# Binder variants against the WSC domain of mouse Kremen protein 2

Target sequence: MPGYLGCFVDSGAPPALSGPSGTSTKLTVQVCLRFCRMKGYQLAGVEAGYACFCGSESDLARGRPAPATDCDQICFGHPGQLCGGDGRLGIYEVS

Starting binder: DEDEKDFVDLEHLTDPKFMKKLLKEAKKNGVSKKSRKKLRKMKKMAEKGVDVSKIKRVLLKISHKDMRVLMKLMVMIANQ

The predicted pose of the binder on its target:
């Protein structure tokens, strides 16, 4: 996917992306990108197959990369797309 | 529009009235006792004004099975 920055640890202490967040029964990367764009954020992260987090470049500066294979959960809204993992954000640039 | 109807802003988790309704509906809809215990913890955190980031961490520990049910309930409650 264009704008993909990789798989990152999200321990929640502190949150890896500090901005707004939401859930969707039909989550896709595009849904999360749209949400974060509308909130005025530079980064969008998908987690757990259903969760979307927004953040800024300063959040990414503190980011801790995780193995790509940790971001293996299929998006609830798109069976051919990956939406992060357990405690793992797949982070995208919002363009 | 369908994608927007299914999206719930997690700022709702800071509202104790939202959490009370969610817990009530979770009981009615067969959400497990384990997950309902987490929801009670989240409700207490909302009542105490705990930062939403900590409440979100509890939510993300709920099983996918129960989360599928809870997300539909959250949509219903948020649209009331």
């Amino acid at each position: 996917m264009p704008g993909y920055l990789g798989c990152f640890v999200d321990s929640g202490a502190p949150p890896a992306l500090s901005g707004p967040s939401g859930t969707s029964t039909k989550l896709t990367v595009q849904v999360c990108l749209r949400f974060c764009r509308m909130k005025g954020y530079q980064l969008a992260g998908v987690e757990a197959g259903y969760a979307c987090f927004c953040g800024s470049e300063s959040d990414l500066a503190r980011g801790r990369p995780a193995p790509a294979t940790d971001c293996d959960q299929i998006c609830f809204g798109h069976p051919g797309q990956l939406c992060g993992g357990d405690g793992r954000l797949g982070i995208y640039e919002v363009s | 529009d369908e994608d927007e109807k299914d999206f719930v802003d997690l700022e709702h988790l800071t509202d104790p009235k939202f959490m009370k309704k969610l817990l009530k509906e979770a009981k009615k809809n067969g959400v497990s006792k384990k997950s309902r215990k987490k929801l009670r913890k989240m409700k207490k955190m909302a009542e105490k004004g705990v930062d939403v980031s900590k409440i979100k961490r509890v939510l993300l520990k709920i099983s996918h099975k129960d989360m599928r049910v809870l997300m539909k309930l959250m949509v219903m409650i948020a649209n009331q």

All structures and outcomes described here are computed predictions, and none has been measured.

## The N-terminal loop and the helical face

The starting binder is our first template, the design against which variants are compared. V8Y/L10Y/M67L/M74Y alters its Val8 and Leu10, which form backbone hydrogen bonds with target Thr23 and Ser21 respectively, plus Met67, against target Tyr50, and Met74, grazing Thr23. The combination is predicted to diminish binding severely. The binder cannot be placed reliably, so no contact or single replacement can be blamed.

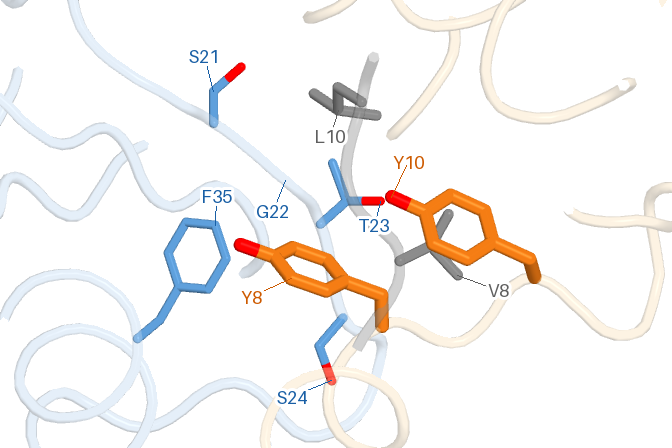
V8Y and L10Y near target Ser21, Thr23 and Phe35, with old side chains gray, new ones orange and target residues blue. Here and below, any dashes link polar atoms that lie close in one sampled model; the discussion ignores those that don't recur across predictions.

In helix 5, R68P replaces an arginine resting on target Phe76. It is predicted to be harmless, and the template stays. Proline still meets the ring, so a long cationic side chain seems unnecessary.

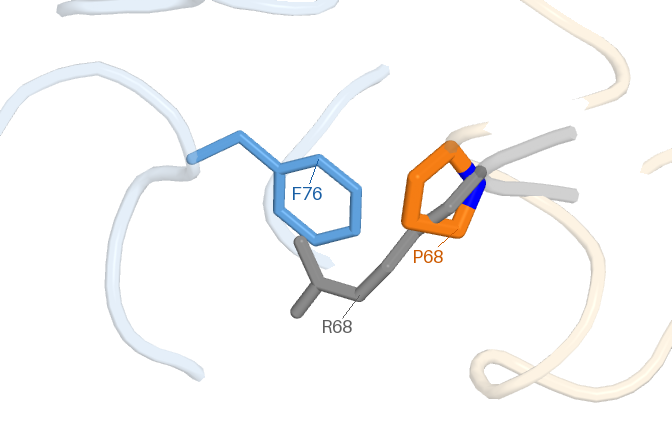
R68P beside target Phe76.

Binder Arg57, in helix 4, lies against target Ser11 and Gly12 and hydrogen-bonds to the Gly12 backbone. R57L is predicted to be harmful. Leucine keeps only the Gly12 packing, and a purely hydrocarbon side chain probably suits this polar loop poorly.

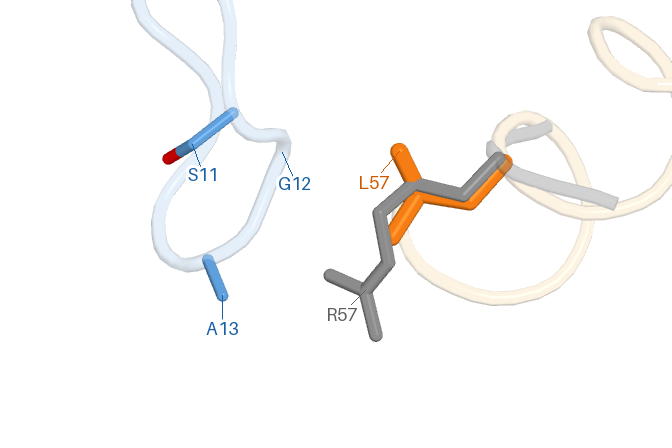
R57L with target Ser11, Gly12 and Ala13.

K72H changes a helix 5 lysine that just brushes target Thr25. Predicted binding is about the same. Histidine sits more fully on Thr25, but binder Asp6 loses its hydrogen bond there, so the shifts may cancel.

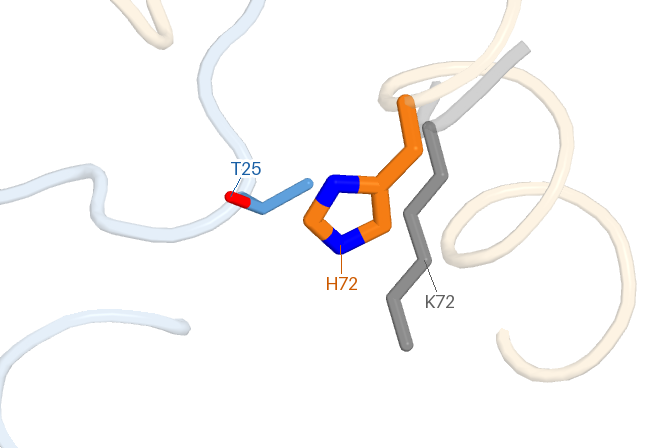
K72H beside target Thr25.

In the binder's N-terminal loop, D6H replaces that aspartate bonded to target Thr25. It is predicted to boost binding and enters the template. His6 leans on target Lys26, whose long aliphatic stem may offer the ring a suitable surface.

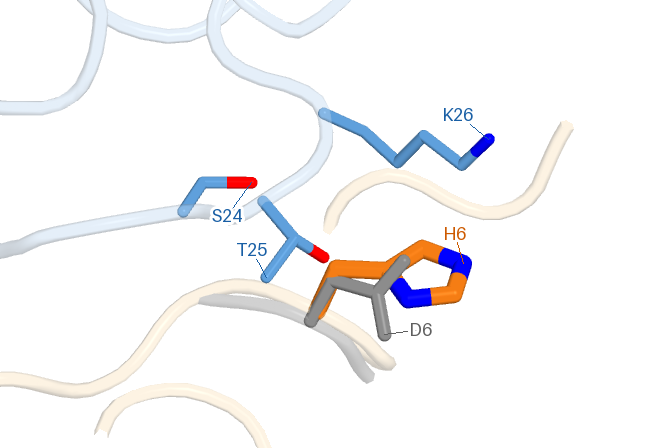
D6H with target Ser24, Thr25 and Lys26.

## Around target Gly12, Tyr50 and Phe76

R57Q replaces the arginine that, in this template, simply rests on target Gly12. The change is predicted to be harmless but is not kept. Glutamine preserves that contact and, unlike leucine, can hydrogen-bond, suggesting that polarity matters more here than charge.

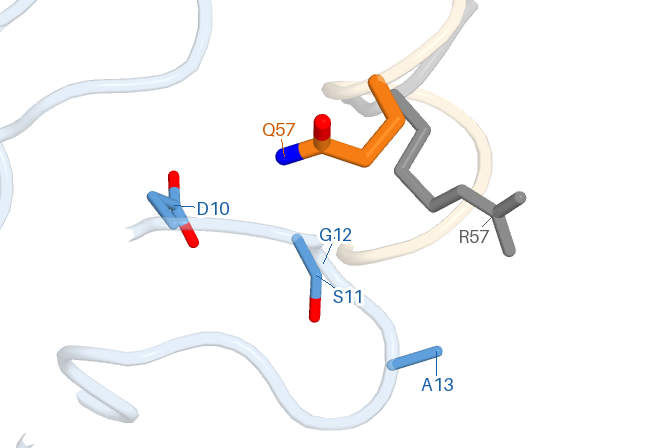
R57Q along target Asp10 to Ala13.

E4M/L10H/R68K/M71I involves binder Glu4, without a steady partner; Leu10, along target Ser21 to Thr23; Arg68, on target Phe76; and Met71, spanning target Thr23 to Thr25, Tyr50 and Phe76. Together they are predicted to diminish binding. Met4 reaches target Arg34 and Phe35, His10 adds a bond to Ser21, and Lys68 keeps Phe76 while Ile71 leaves it. Binder His64 also loses target Ala48 and Tyr50, but this variant alone cannot apportion the cost.

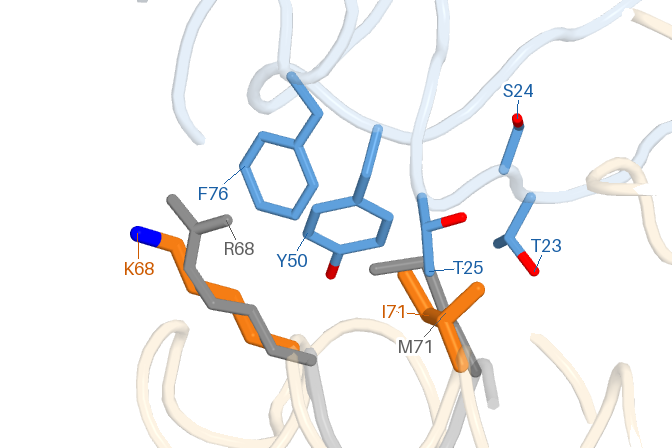
M71I and R68K near target Thr25, Tyr50 and Phe76.

R68W puts a large aromatic in place of the arginine on target Phe76. The predicted effect is neutral. Tryptophan touches target Thr25 as well as Phe76, but the extra coverage apparently buys little.

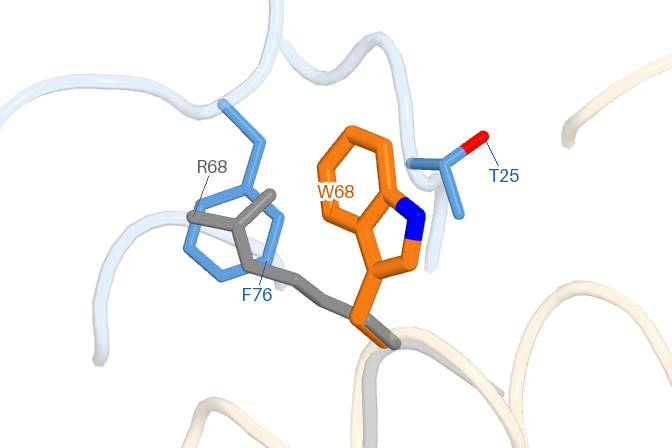
R68W with target Thr25 and Phe76.

M71I alone changes the helix 5 methionine lying across target Thr23 to Thr25, Tyr50 and Phe76. It is predicted to be slightly helpful and is carried forward. Isoleucine keeps all but Phe76, and binder Lys72 settles onto Thr25. A shorter, branched side chain may fit here with less loss of flexibility.

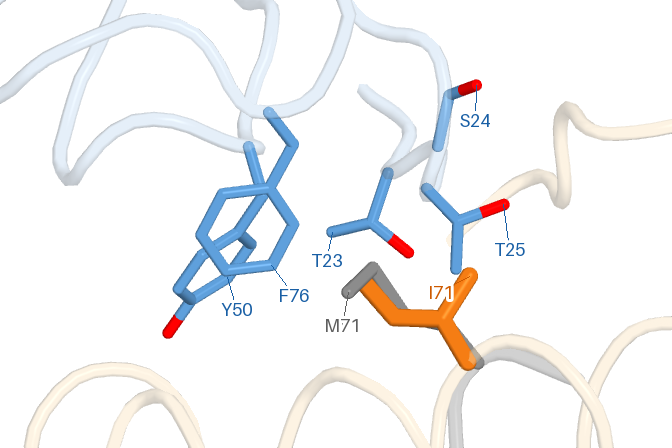
M71I against target Thr23 to Thr25, Tyr50 and Phe76.

R57Q now removes an arginine that touches target Gly12 and forms salt bridges with target Asp10 and Glu47. Predicted binding hardly moves. Only the Gly12 contact survives, so those bridges, which vary between models, probably contribute little.

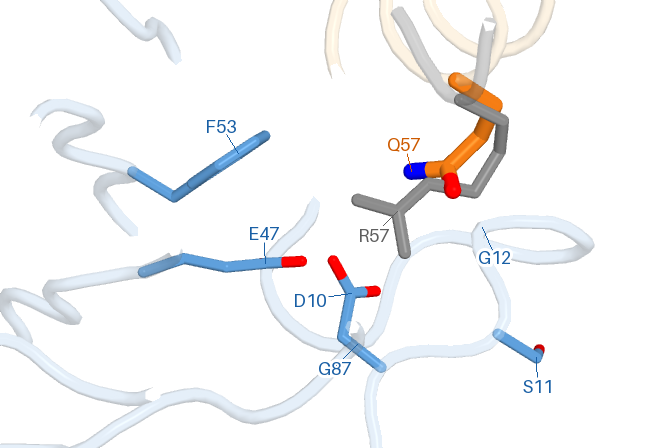
R57Q near target Asp10, Gly12 and Glu47.

On this template, R68P again replaces the arginine against target Phe76. It is predicted to be harmless and is set aside. Proline holds the contact, and its position early in helix 5 may explain why its backbone restriction is tolerated.

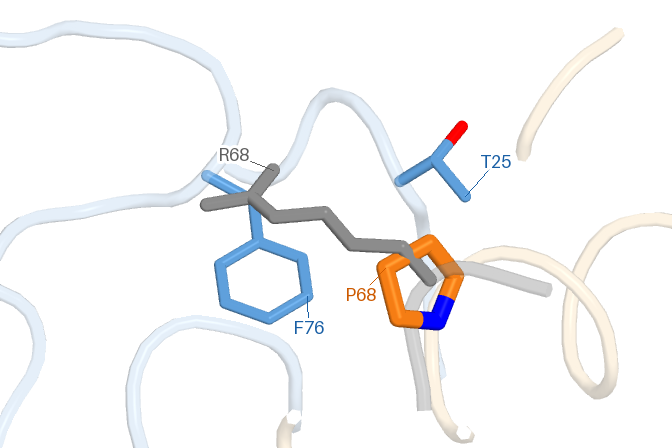
R68P with target Thr25 and Phe76.

## The target strand at Ser21 and the helix at Phe35

H6D restores aspartate where histidine packs against target Lys26 and makes a backbone hydrogen bond to target Ser24. This is predicted to diminish binding. Aspartate retains both contacts, so they do not explain the preference for histidine, although helix 4 loses some packing on target Gly12 and Phe53.

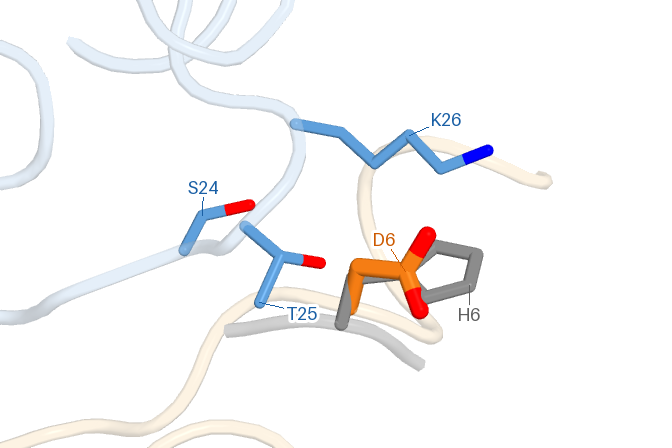
H6D beside target Ser24, Thr25 and Lys26.

Binder Leu10, in helix 1, pairs its backbone with target Ser21 and covers Ser21 to Thr23. L10H is predicted to be harmful. Histidine keeps the pairing and adds hydrogen bonds to Ser21 and Thr23, but stops packing on Thr23. Those bonds may not repay the cost of stripping water from a polar ring.

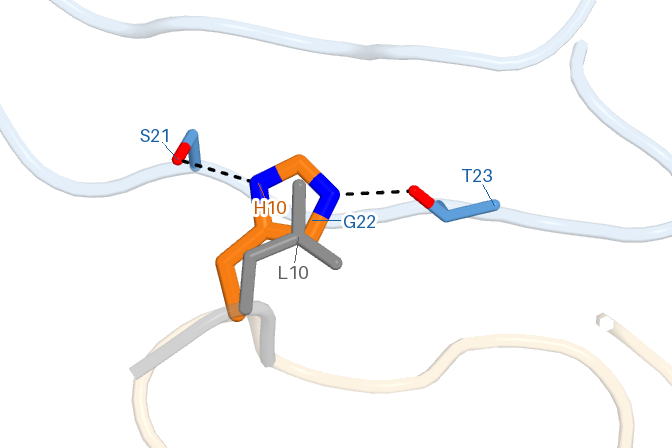
L10H over target Ser21, Gly22 and Thr23.

E4M/D9E/R68P/K72P changes binder Glu4, still unpartnered; Asp9, skimming target Ser21 and Gly22; and Arg68 and Lys72, on target Phe76 and Thr25. The set is predicted to boost binding, and all four join the template. Met4 and Glu9 both reach target Phe35, Glu9 forms a salt bridge with target Lys39, and the prolines inherit the old contacts. Covering Phe35 is a plausible cause, though this variant isolates nothing.

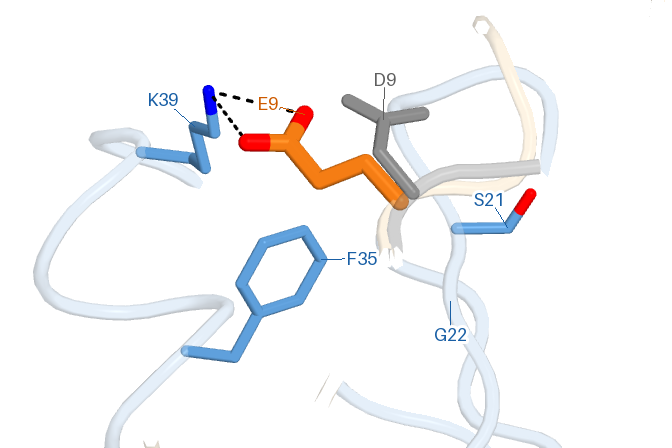
D9E near target Ser21, Gly22, Phe35 and Lys39.

P68A replaces the proline now sitting on target Phe76. It is predicted to be harmless, and proline stays. Alanine only grazes Phe76 and Thr25 on the target, further suggesting that this position carries little load.

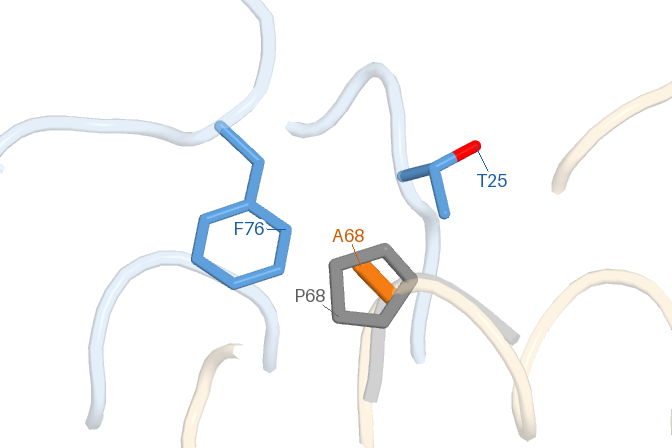
P68A with target Thr25 and Phe76.

H6N/F7M/L10H/R57Q alters binder Phe7, nestled among target Gly22, Ser24, Val31, Phe35 and Cys52, along with His6 on target Lys26, Leu10 on the Ser21 strand and Arg57 at the Gly12 loop. The variant is predicted to diminish binding slightly. Asn6 loses Lys26, Met7 trades Val31 for target Thr23, His10 again exchanges packing for hydrogen bonds, and Gln57 keeps only Gly12. L10H could account for the decline, leaving the effects of H6N and F7M unresolved.

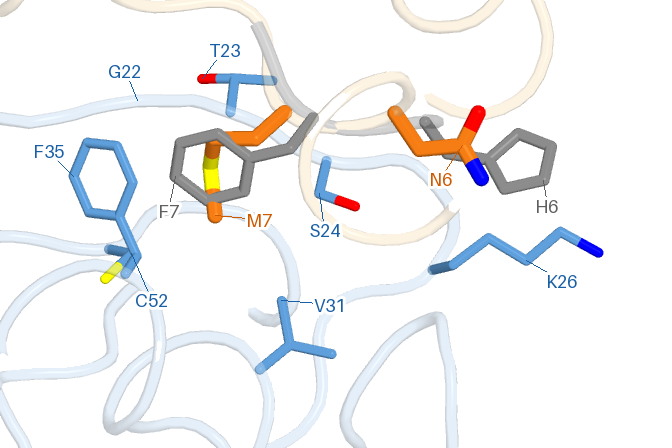
F7M and H6N near target Lys26, Val31, Phe35 and Cys52.

E9D shortens the loop glutamate that lies on target Phe35 and pairs with target Lys39. The replacement is predicted to be harmful. Aspartate keeps the salt bridge but loses Phe35, which suggests that glutamate's extra methylene matters by allowing both at once.

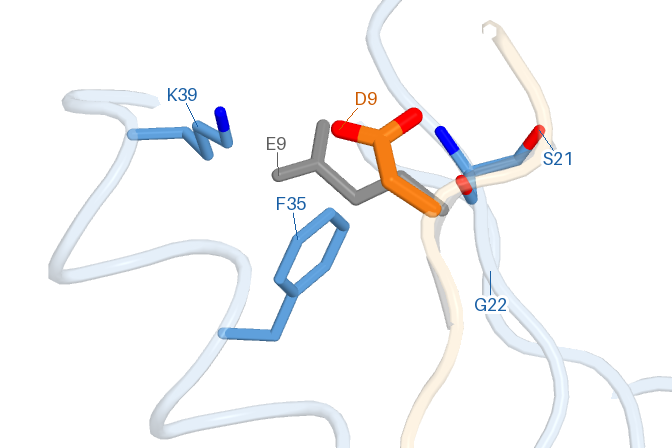
E9D with target Phe35 and Lys39.

## Helix 4 near target Thr23

Binder Leu59 makes only glancing contact with target Thr23 and Tyr50. L59M leaves predicted binding essentially unchanged and is not adopted. Methionine packs against Thr23, but binder Leu60 and His64 lose contacts, perhaps offsetting the gain.

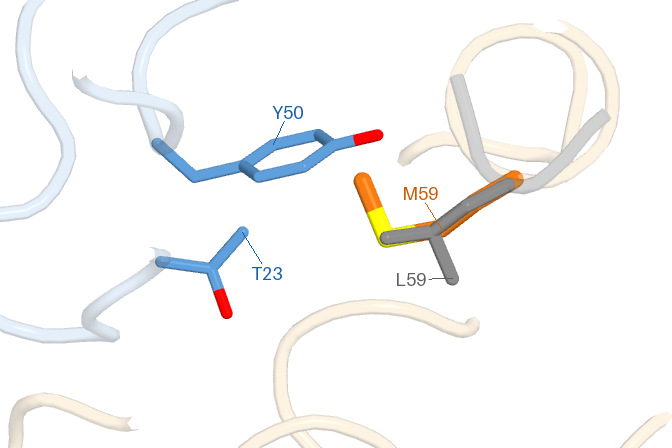
L59M near target Thr23 and Tyr50.

## The whole interface

The best design carries E4M/D6H/D9E/R68P/M71I/K72P. Its interface is modelled with confidence, and it is predicted to bind far better than the start.

Final binder: DEDMKHFVELEHLTDPKFMKKLLKEAKKNGVSKKSRKKLRKMKKMAEKGVDVSKIKRVLLKISHKDMPVLIPLMVMIANQ

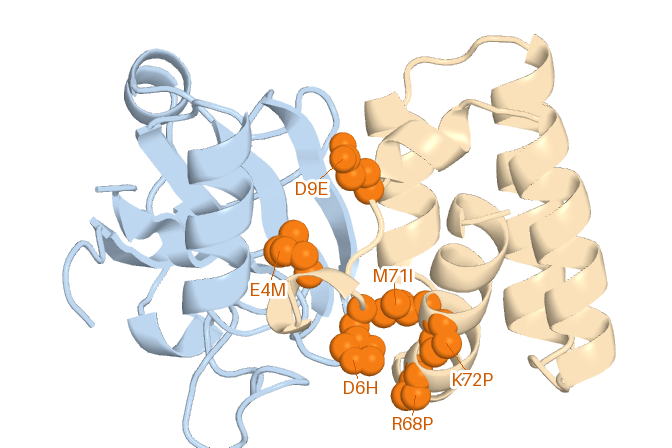
The final complex, with the target pale blue, the binder pale orange and side chains that differ from the start as orange spheres.

The predictions favor a binder whose N-terminal segment pairs with the target's Ser21 to Thr23 strand through the backbones of Val8 and Leu10, with binder Phe7 tucked against target Val31, Phe35 and Cys52. Single replacements favor histidine over aspartate at position 6, leucine over histidine at 10, and glutamate at 9, long enough to reach both target Phe35 and Lys39. Binder Met4 also covers Phe35, though its own contribution is untested.

On the helical face, binder Leu60, His64 and Met67 surround target Tyr50, and isoleucine has a slight edge over methionine at 71. Position 57 favors a polar side chain, whereas 68 accepts very different residues, and 59 and 72 tolerate those tried. The predictions argue against leucine at 57, against trading packing for hydrogen bonds at 10, and against the tyrosine-rich combination V8Y/L10Y/M67L/M74Y.